Side-chain substitutions in a nanobody directed at a THAP-type domain protein

The target, a THAP-type domain-containing protein from the TACK group, has the sequence: MGKISKGVTCSIKDCNEQAVRSISREEFEKSKSGLALKEDVKGRVYLCKKHYNEYKKAYRKNVWSLERFSR

The starting nanobody has the sequence: QVQLVESGGGLVQPGGSLRLSCAASGIGIIDDSLGWYRQAPGKQRELVARSYDEGRLVYADSVKGRFTISRDNDKSTVYLQMNSLKPEDTAVYYCNIIYIDDDDGAGRSSWGQGTQVTVSS

Predicted starting complex, target first:
């Protein structure tokens, strides 16, 4: 799990790198990374190594920073 | 799978100190957010202290100045130093981790089993 079929390219606009991870579009959008998706992207987002690392950094900054005290 | 084991709880007199430890297995913790929560009988679980991956620390107002969270990334362990303990600190203390699962990119959370802290004369 986690490996992507050969030939699947990154879902980020103007990126043609090999995807190394797939994530749900819902999880991707939660991260608020600011990365634009290609127009044909549906429920799965495929990310190259660079963009997956950017996604994770944004997720940590934006999702974890909203964690609420006393819940 | 990530597993957390708390230790260091016990019975202590008011004004005393305890140091809680939470050892994580199955993951390194350097890029993760870890924290301590507590739950007294009949009350909701509440945040006590949290250490974020970028180094930011958050404390509940009721424990500021008395409790200190720290981590040792090499040992995959987070600590809670509790000083000047009061009876209202009596609770089960739980360790929590939030991490990104590299298998599917999802944010996930795991909890320890808890360790009892009782502050009583």
């Amino acid at each position: 799990m986690g490996k992507i079929s050969k030939g699947v390219t990154c879902s980020i606009k103007d990126c043609n790198e090999q995807a190394v991870r797939s994530i749900s579009r819902e999880e991707f959008e939660k991260s608020k990374s600011g990365l634009a998706l290609k127009e044909d992207v549906k429920g799965r987002v495929y990310l190259c190594k660079k963009h997956y690392n950017e996604y994770k950094k944004a997720y940590r900054k934006n999702v974890w920073s909203l964690e609420r005290f006393s819940r | 799978q990530v597993q957390l084991v708390e230790s260091g709880g016990g019975l202590v007199q008011p004004g005393g100190s305890l140091r809680l430890s939470c050892a994580a297995s199955g993951i390194g913790i350097i890029d993760d957010s870890l924290g301590w929560y507590r739950q007294a009988p009949g009350k909701q679980r509440e945040l006590v202290a949290r250490s974020y991956d970028e180094g930011r620390l958050v404390y509940a107002d009721s424990v500021k100045g008395r409790f200190t969270i720290s981590r040792d990334n090499d040992k995959s362990t987070v600590y809670l130093q509790m000083n000047s303990l009061k009876p209202e600190d009596t609770a089960v203390y739980y360790c929590n981790i939030i991490y990104i699962d590299d298998d599917d990119g999802a944010g996930r959370s795991s909890w320890g089993q808890g360790t009892q802290v009782t502050v009583s004369s």

The site is largely helical. In the starting model, binder Ser33 and Ile98 rest against target Trp64, Asp31 and Asp53 against target Arg60, and Ile100 against target Lys56, Tyr59 and Trp64. Further along the third binding loop, CDR3, Asp102 and Gly105 add polar contacts. Numbering is sequential along each chain and follows no antibody scheme.

All structures and changes in binding described here are computed, not measured in the laboratory. Each candidate carries substitutions in the binder and is compared with the baseline, the best design up to that point.

1. Changing serine 33 to phenylalanine and alanine 106 to leucine seems, in the prediction, to hurt. In CDR1, Ser33 sits against target Trp64, while CDR3's Ala106 grazes target Glu27. The candidate has no reliable docked structure, so crowding by either larger side chain is only a conjecture.

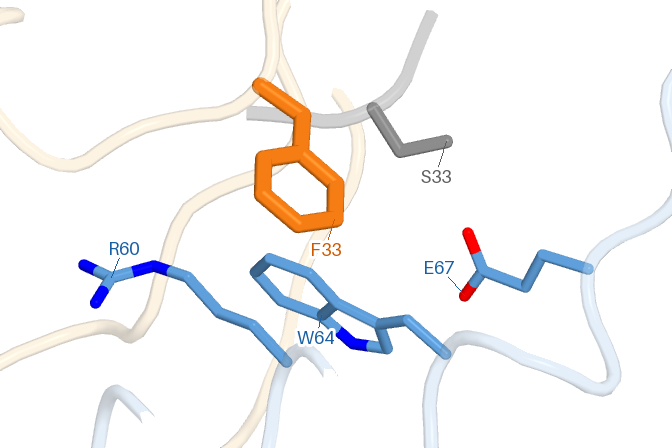
Serine 33 to phenylalanine near target Arg60, Trp64 and Glu67, with the old side chain gray, the new one orange and the target's residues blue. The close-ups each come from a single predicted structure, whose polar contacts are dashed; the description keeps to bonds found in a majority of the models.

2. For tyrosine 52 to arginine with glycine 107 to histidine, the computed verdict is detrimental. Binder Tyr52, in CDR2, brushes target Trp64, and Gly107 brushes target Glu27 and Tyr59. No dependable arrangement emerges; the new charge or the added bulk could be responsible.

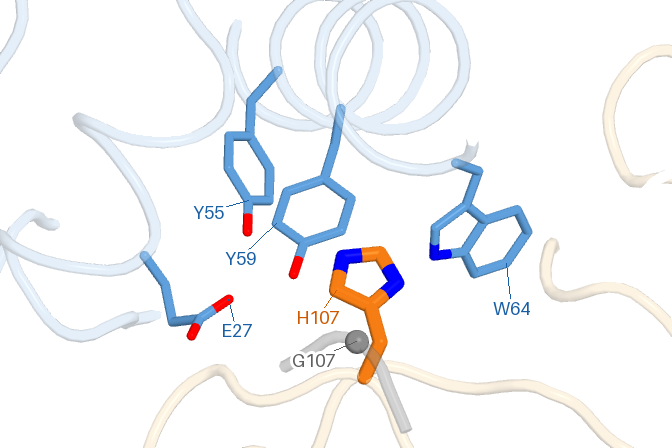
Glycine 107 to histidine beside target Glu27, Tyr55, Tyr59 and Trp64.

3. Predicted affinity after serine 33 to leucine and aspartate 102 to tryptophan stands below that of the baseline. Asp102 hydrogen-bonds to target Tyr52 and, through a backbone bond, to target Arg21, and forms a salt bridge with target Lys56. Tryptophan cannot supply that charge, and leucine again enlarges the residue facing target Trp64. The complex is too uncertain to show which matters.

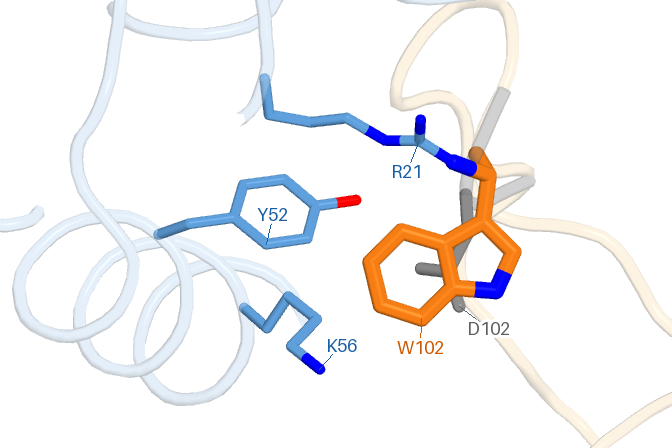
Aspartate 102 to tryptophan with target Arg21, Tyr52 and Lys56.

4. There is reason to expect that tyrosine 52 to phenylalanine and valine 58 to phenylalanine make binding stronger. Position 52 trades its glancing contact with target Trp64 for packing against target Leu66 and Phe69, nonpolar partners that suit a ring without a hydroxyl. Also in CDR2, Phe58 reaches target Ser70, where valine had no lasting contact. The pair is carried forward.

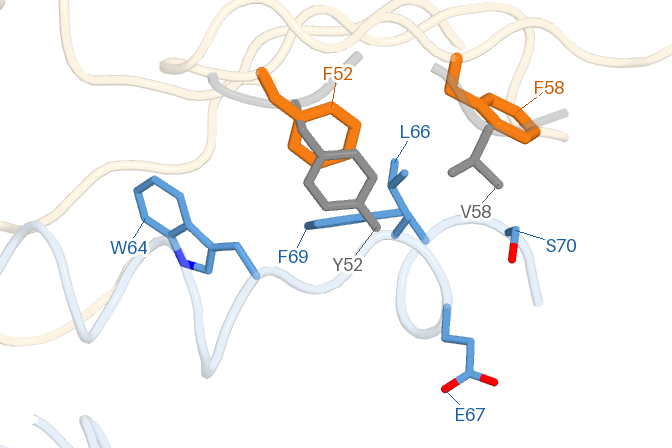
Tyrosine 52 and valine 58, each to phenylalanine, near target Trp64, Leu66, Phe69 and Ser70.

5. With arginine 50 to asparagine and isoleucine 100 to leucine, modelled engagement of the target wanes sharply. CDR2's Arg50 lies against target Phe69, and Ile100 against target Lys56, Tyr59 and Trp64. Asparagine may be too short, or leucine's branching may fit poorly, but no trustworthy complex is available to decide.

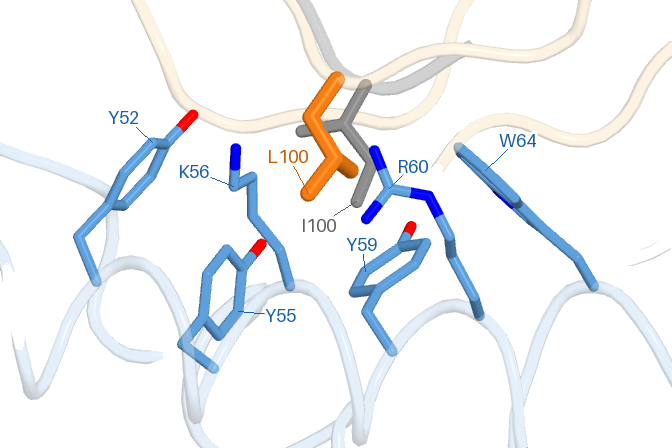
Isoleucine 100 to leucine among target Lys56, Tyr59, Arg60 and Trp64.

6. Changing isoleucine 98 to valine and isoleucine 100 to phenylalanine is predicted to help. Val98 retains the contacts with target Trp64 and Phe69, while Phe100 keeps isoleucine's partners and adds target Tyr55 and Arg60. A flat ring plausibly suits this pocket of aromatic and long basic side chains, although the substitutions act together. Framework Tyr37 gains a hydrogen bond to the backbone of target Phe69, whereas Asp102 loses its hydrogen bonds and Asp31 its packing against target Arg60. Both substitutions enter the baseline.

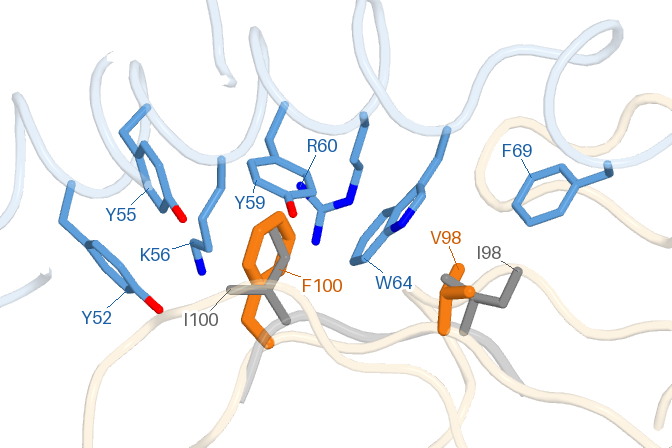
Isoleucine 100 to phenylalanine and isoleucine 98 to valine with target Tyr55, Tyr59, Trp64 and Phe69.

7. Aspartate 31 to leucine with phenylalanine 100 to lysine is computed to be highly detrimental. Asp31 makes a backbone hydrogen bond with target Arg60, and Phe100 fills the adjoining pocket. The candidate cannot be placed with confidence, perhaps because lysine brings positive charge close to target Lys56 and Arg60 just as a nearby acid is removed.

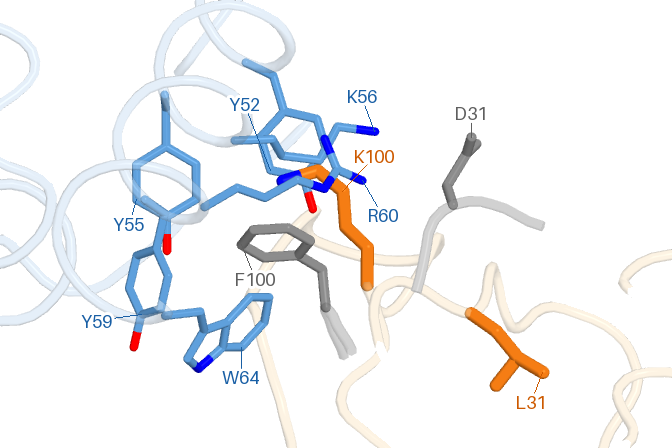
Phenylalanine 100 to lysine and aspartate 31 to leucine, overlaid on the earlier design's pose, near target Lys56, Arg60 and Trp64.

8. After glycine 105 to aspartate and alanine 106 to threonine, predicted affinity falls far below the baseline's. Gly105 has a backbone hydrogen bond with target Tyr55, and Ala106 rests on target Glu27. The model settles on no clear arrangement. This stretch of CDR3 may need small residues, or the new acid may be repelled by that glutamate.

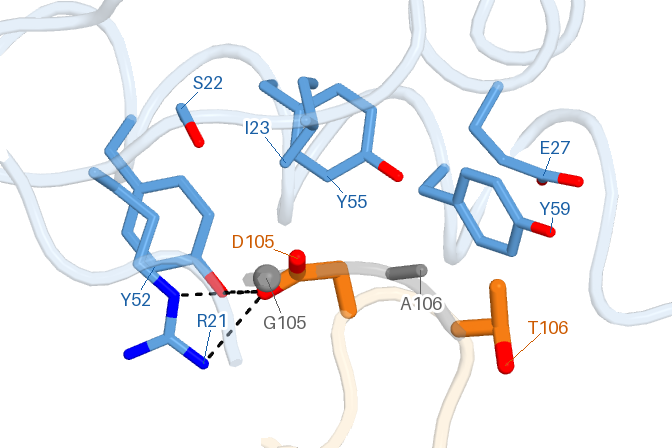
Glycine 105 to aspartate and alanine 106 to threonine near target Arg21, Glu27 and Tyr55.

9. Phenylalanine 100 to tryptophan and aspartate 103 to leucine are expected to make binding weaker. Trp100 gains packing and a hydrogen bond with target Tyr52 but leaves target Arg60. Leu103 skims target Met1 and Gly2, where aspartate had no regular partner. Binder Asp102 also bonds to target Tyr52, and Asp53 meets target Trp64. These gains do not explain the decline; the larger ring may sit less comfortably.

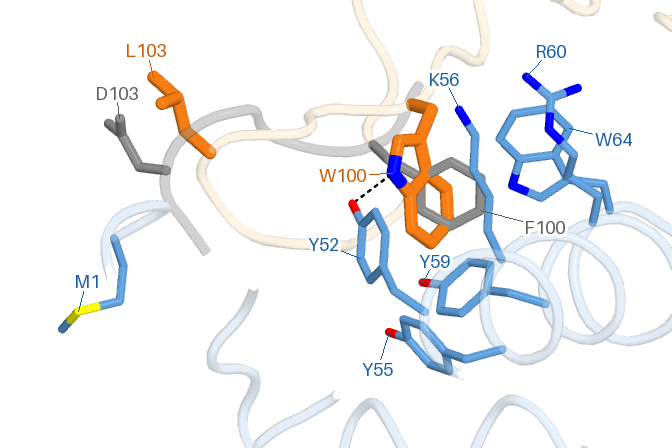
Phenylalanine 100 to tryptophan and aspartate 103 to leucine with target Met1, Tyr52, Arg60 and Trp64.

10. Under valine 98 to leucine and phenylalanine 100 to arginine, predicted engagement drops steeply. Both original residues press on target Trp64, and no credible complex forms without them. Arginine, like lysine, would put a positive charge between target Lys56 and Arg60, though leucine may also contribute.

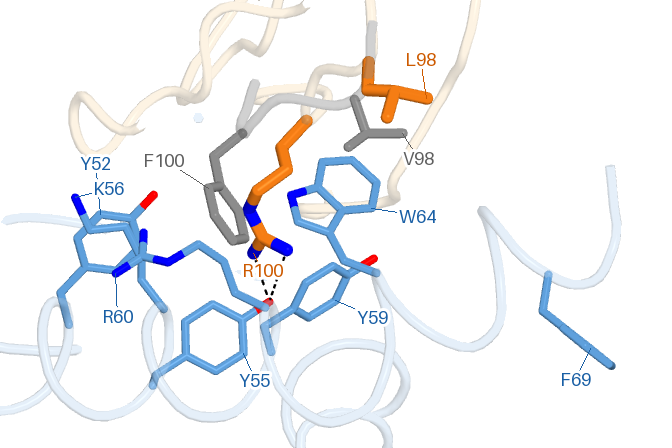
Phenylalanine 100 to arginine and valine 98 to leucine near target Lys56, Arg60, Trp64 and Phe69.

11. The lone change of phenylalanine 100 to alanine appears, in the model, to hurt greatly. A methyl group cannot span the pocket from target Tyr55 to Trp64, and the docking becomes uncertain. With no accompanying substitution, the loss is attributable to position 100, which seems to serve as an anchor.

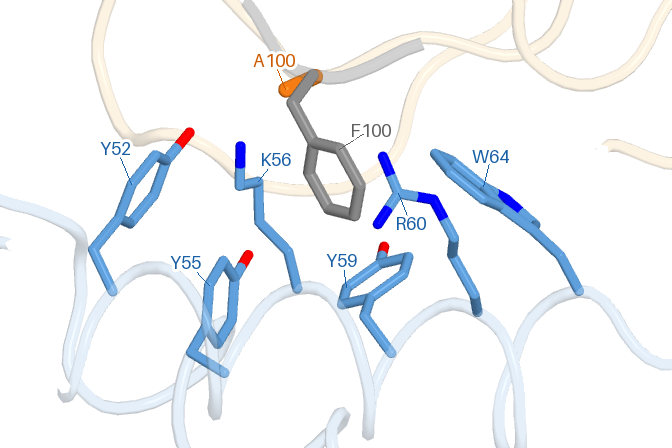
Phenylalanine 100 to alanine, overlaid on the earlier design's pose, among target Tyr55, Lys56, Tyr59, Arg60 and Trp64.

12. The prediction for phenylalanine 100 to glutamine with aspartate 102 to phenylalanine is strongly unfavorable. Asp102 now only brushes target Arg21, whereas Phe100 is closely surrounded. A polar amide in the pocket is therefore the likelier cause, although there is no reliable structure to examine.

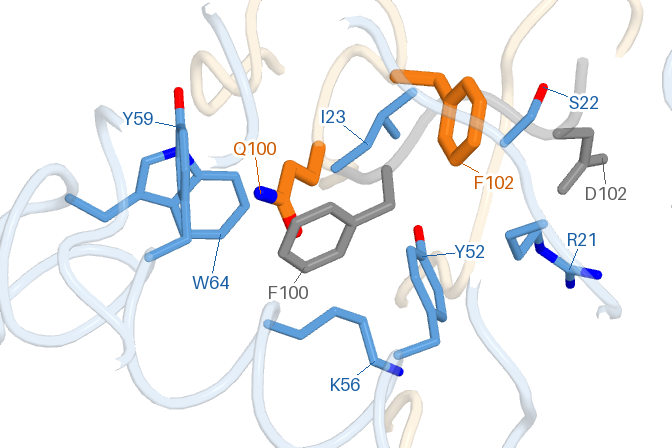
Phenylalanine 100 to glutamine and aspartate 102 to phenylalanine near target Arg21, Lys56, Tyr59 and Trp64.

13. Computed affinity after arginine 50 to phenylalanine and aspartate 102 to asparagine lies below the baseline's. Position 50 shifts from target Phe69 to Leu66, and Asn102 makes a main-chain hydrogen bond with target Met1. Binder Tyr37 and Val98 both lose target Phe69, and Phe58 loses the contact it has by now with target Leu66. The loosened hold on this patch probably outweighs the new bond.

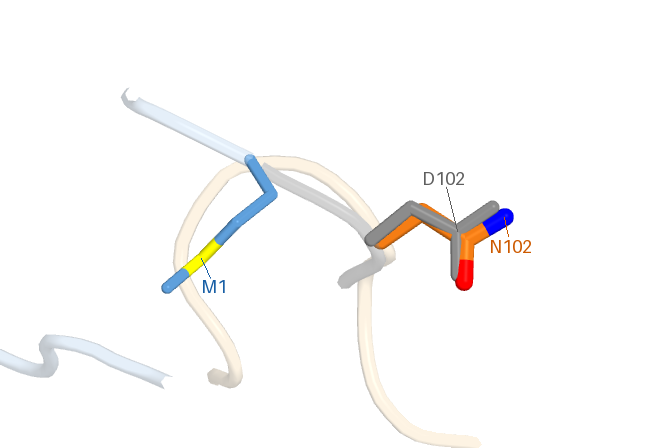
Aspartate 102 to asparagine beside target Met1.

14. There are grounds to expect stronger binding from aspartate 53 to tyrosine. This CDR2 position leans on target Arg60 both before and after, so the contacts alone do not explain the gain. An aromatic ring may offer arginine a broader surface and a cation–π interaction. Tyr53 joins the baseline.

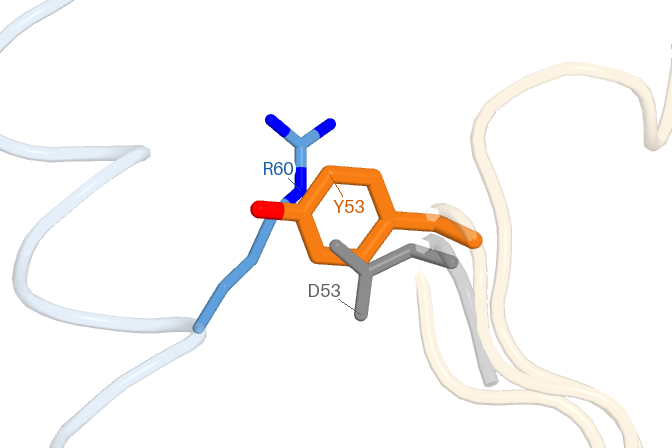
Aspartate 53 to tyrosine against target Arg60.

15. Returning phenylalanine 100 to isoleucine lessens modelled engagement. Isoleucine holds target Lys56, Tyr59, Arg60 and Trp64 but misses Tyr55, and framework Leu47 loses target Ser70. Binder Asp102 recovers its bonds to target Tyr52 and Lys56, and Asp103 gains a main-chain bond to target Gly2. The ring's fuller packing thus seems worth more than these polar contacts.

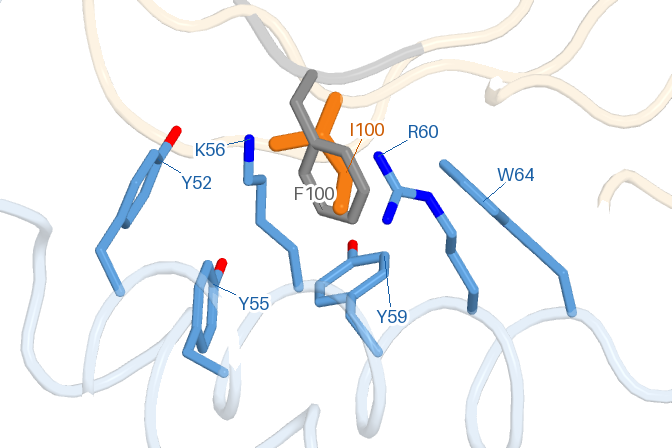
Phenylalanine 100 to isoleucine among target Tyr55, Lys56, Tyr59, Arg60 and Trp64.

16. Changing phenylalanine 52 to glycine and aspartate 102 to glycine is predicted to hurt. Packing against target Leu66 and Phe69 dwindles to a slight touch on Leu66, and binder Tyr37 loses its hydrogen bond. Binder Arg50 and Arg56 move onto target Leu66, the latter also pairing with target Glu67, without compensating. Position 102 still grazes target Arg21, which makes the missing ring the likelier cause.

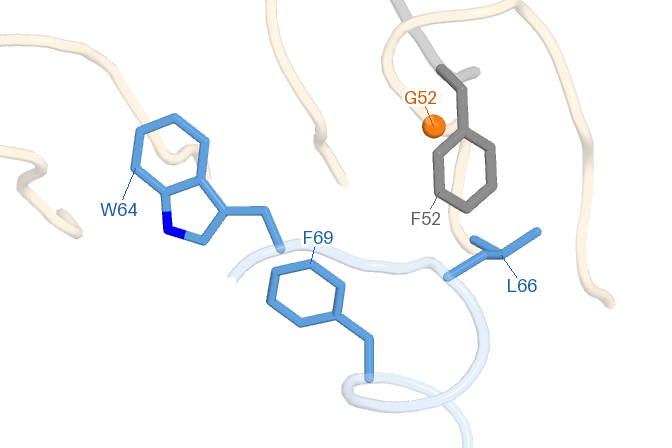
Phenylalanine 52 to glycine near target Trp64, Leu66 and Phe69.

17. For isoleucine 30 to tyrosine with arginine 56 to glutamate, the computed verdict is severely detrimental. Neither original residue, in CDR1 and CDR2 respectively, touches the target steadily, and of the replacements only Glu56 skims target Arg68. Binder Asp31 gains salt bridges with target Lys56 and Arg60, but Tyr37, Leu47 and Phe58 lose contacts with target Phe69, Ser70 and Leu66, respectively. The damage appears to be indirect.

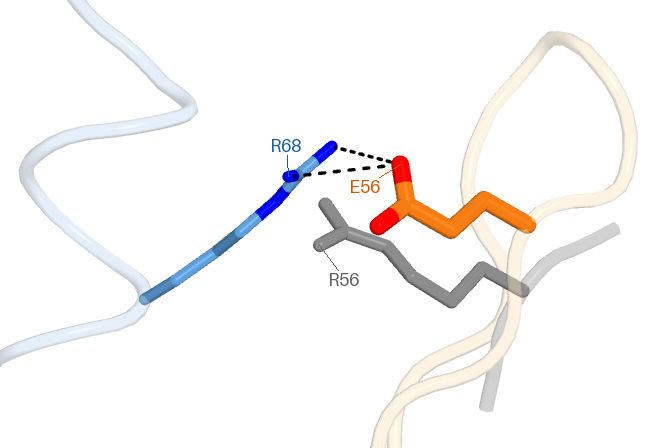
Arginine 56 to glutamate beside target Arg68.

18. Predicted affinity after glycine 107 to alanine stands about level with the baseline's. The added methyl turns light contacts with target Tyr59 and Trp64 into packing, but Phe100 loses target Tyr55 and Ala106 loses target Glu27. Gains and losses seem to cancel, and glycine stays.

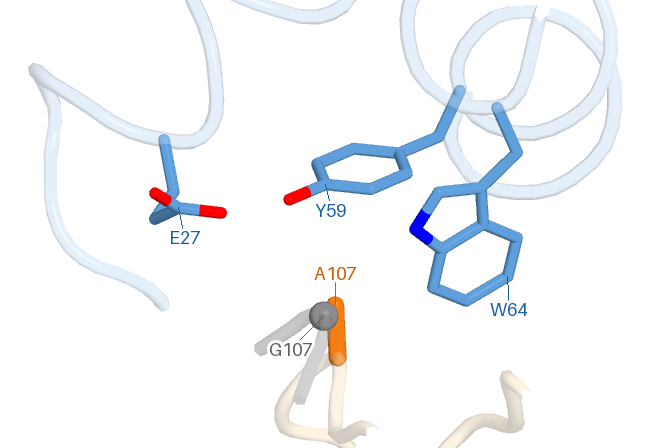
Glycine 107 to alanine with target Glu27, Tyr59 and Trp64.

19. Arginine 56 to glutamate and aspartate 102 to glycine are expected to make binding much weaker. Their contacts hardly change, and binder Asp103 newly meets target Met1, so the structure offers no explanation. Both candidates bearing Glu56 fare very poorly, which casts suspicion on the charge reversal without isolating it.

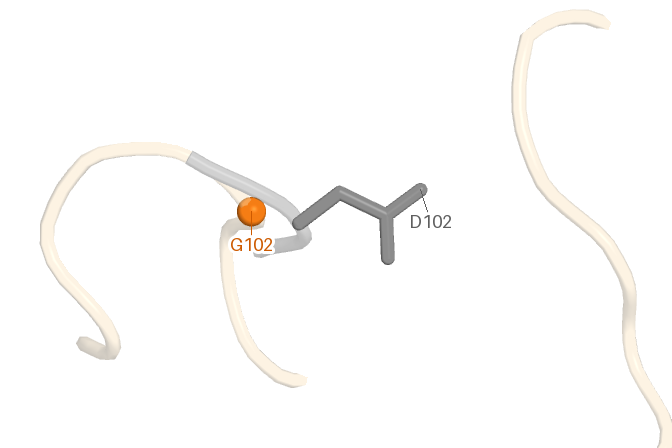
Aspartate 102 to glycine, with no target residue near enough to be drawn.

The best design is candidate 14, which carries Phe52, Tyr53, Phe58, Val98 and Phe100. Its interface is modelled with confidence, and it is predicted to bind far better than the starting nanobody.

Its sequence is: QVQLVESGGGLVQPGGSLRLSCAASGIGIIDDSLGWYRQAPGKQRELVARSFYEGRLFYADSVKGRFTISRDNDKSTVYLQMNSLKPEDTAVYYCNIVYFDDDDGAGRSSWGQGTQVTVSS

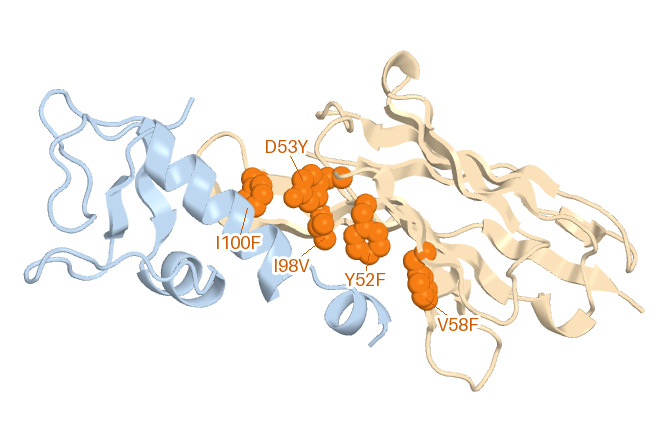
The whole final complex, with the target pale blue, the binder pale orange and the side chains that differ from the start as orange spheres.

The predictions favor a binder that covers two neighboring patches with aromatic and nonpolar side chains. In the pocket formed by target Tyr55, Lys56, Tyr59, Arg60 and Trp64, binder position 100 does best with phenylalanine; isoleucine is poorer and alanine far poorer. At its edge, target Arg60 prefers tyrosine to aspartate at position 53. The second patch, target Leu66, Phe69 and Ser70, is held by phenylalanines at 52 and 58, Arg50, a compact Val98, and framework Tyr37 and Leu47.

The predictions also favor keeping positions 33 and 105 to 107 small, and avoiding charged or polar residues at 100 and glutamate at 56, although these cautions rest on paired substitutions. Extra hydrogen bonds and salt bridges at the margins repeatedly fail to offset lost packing on the two patches.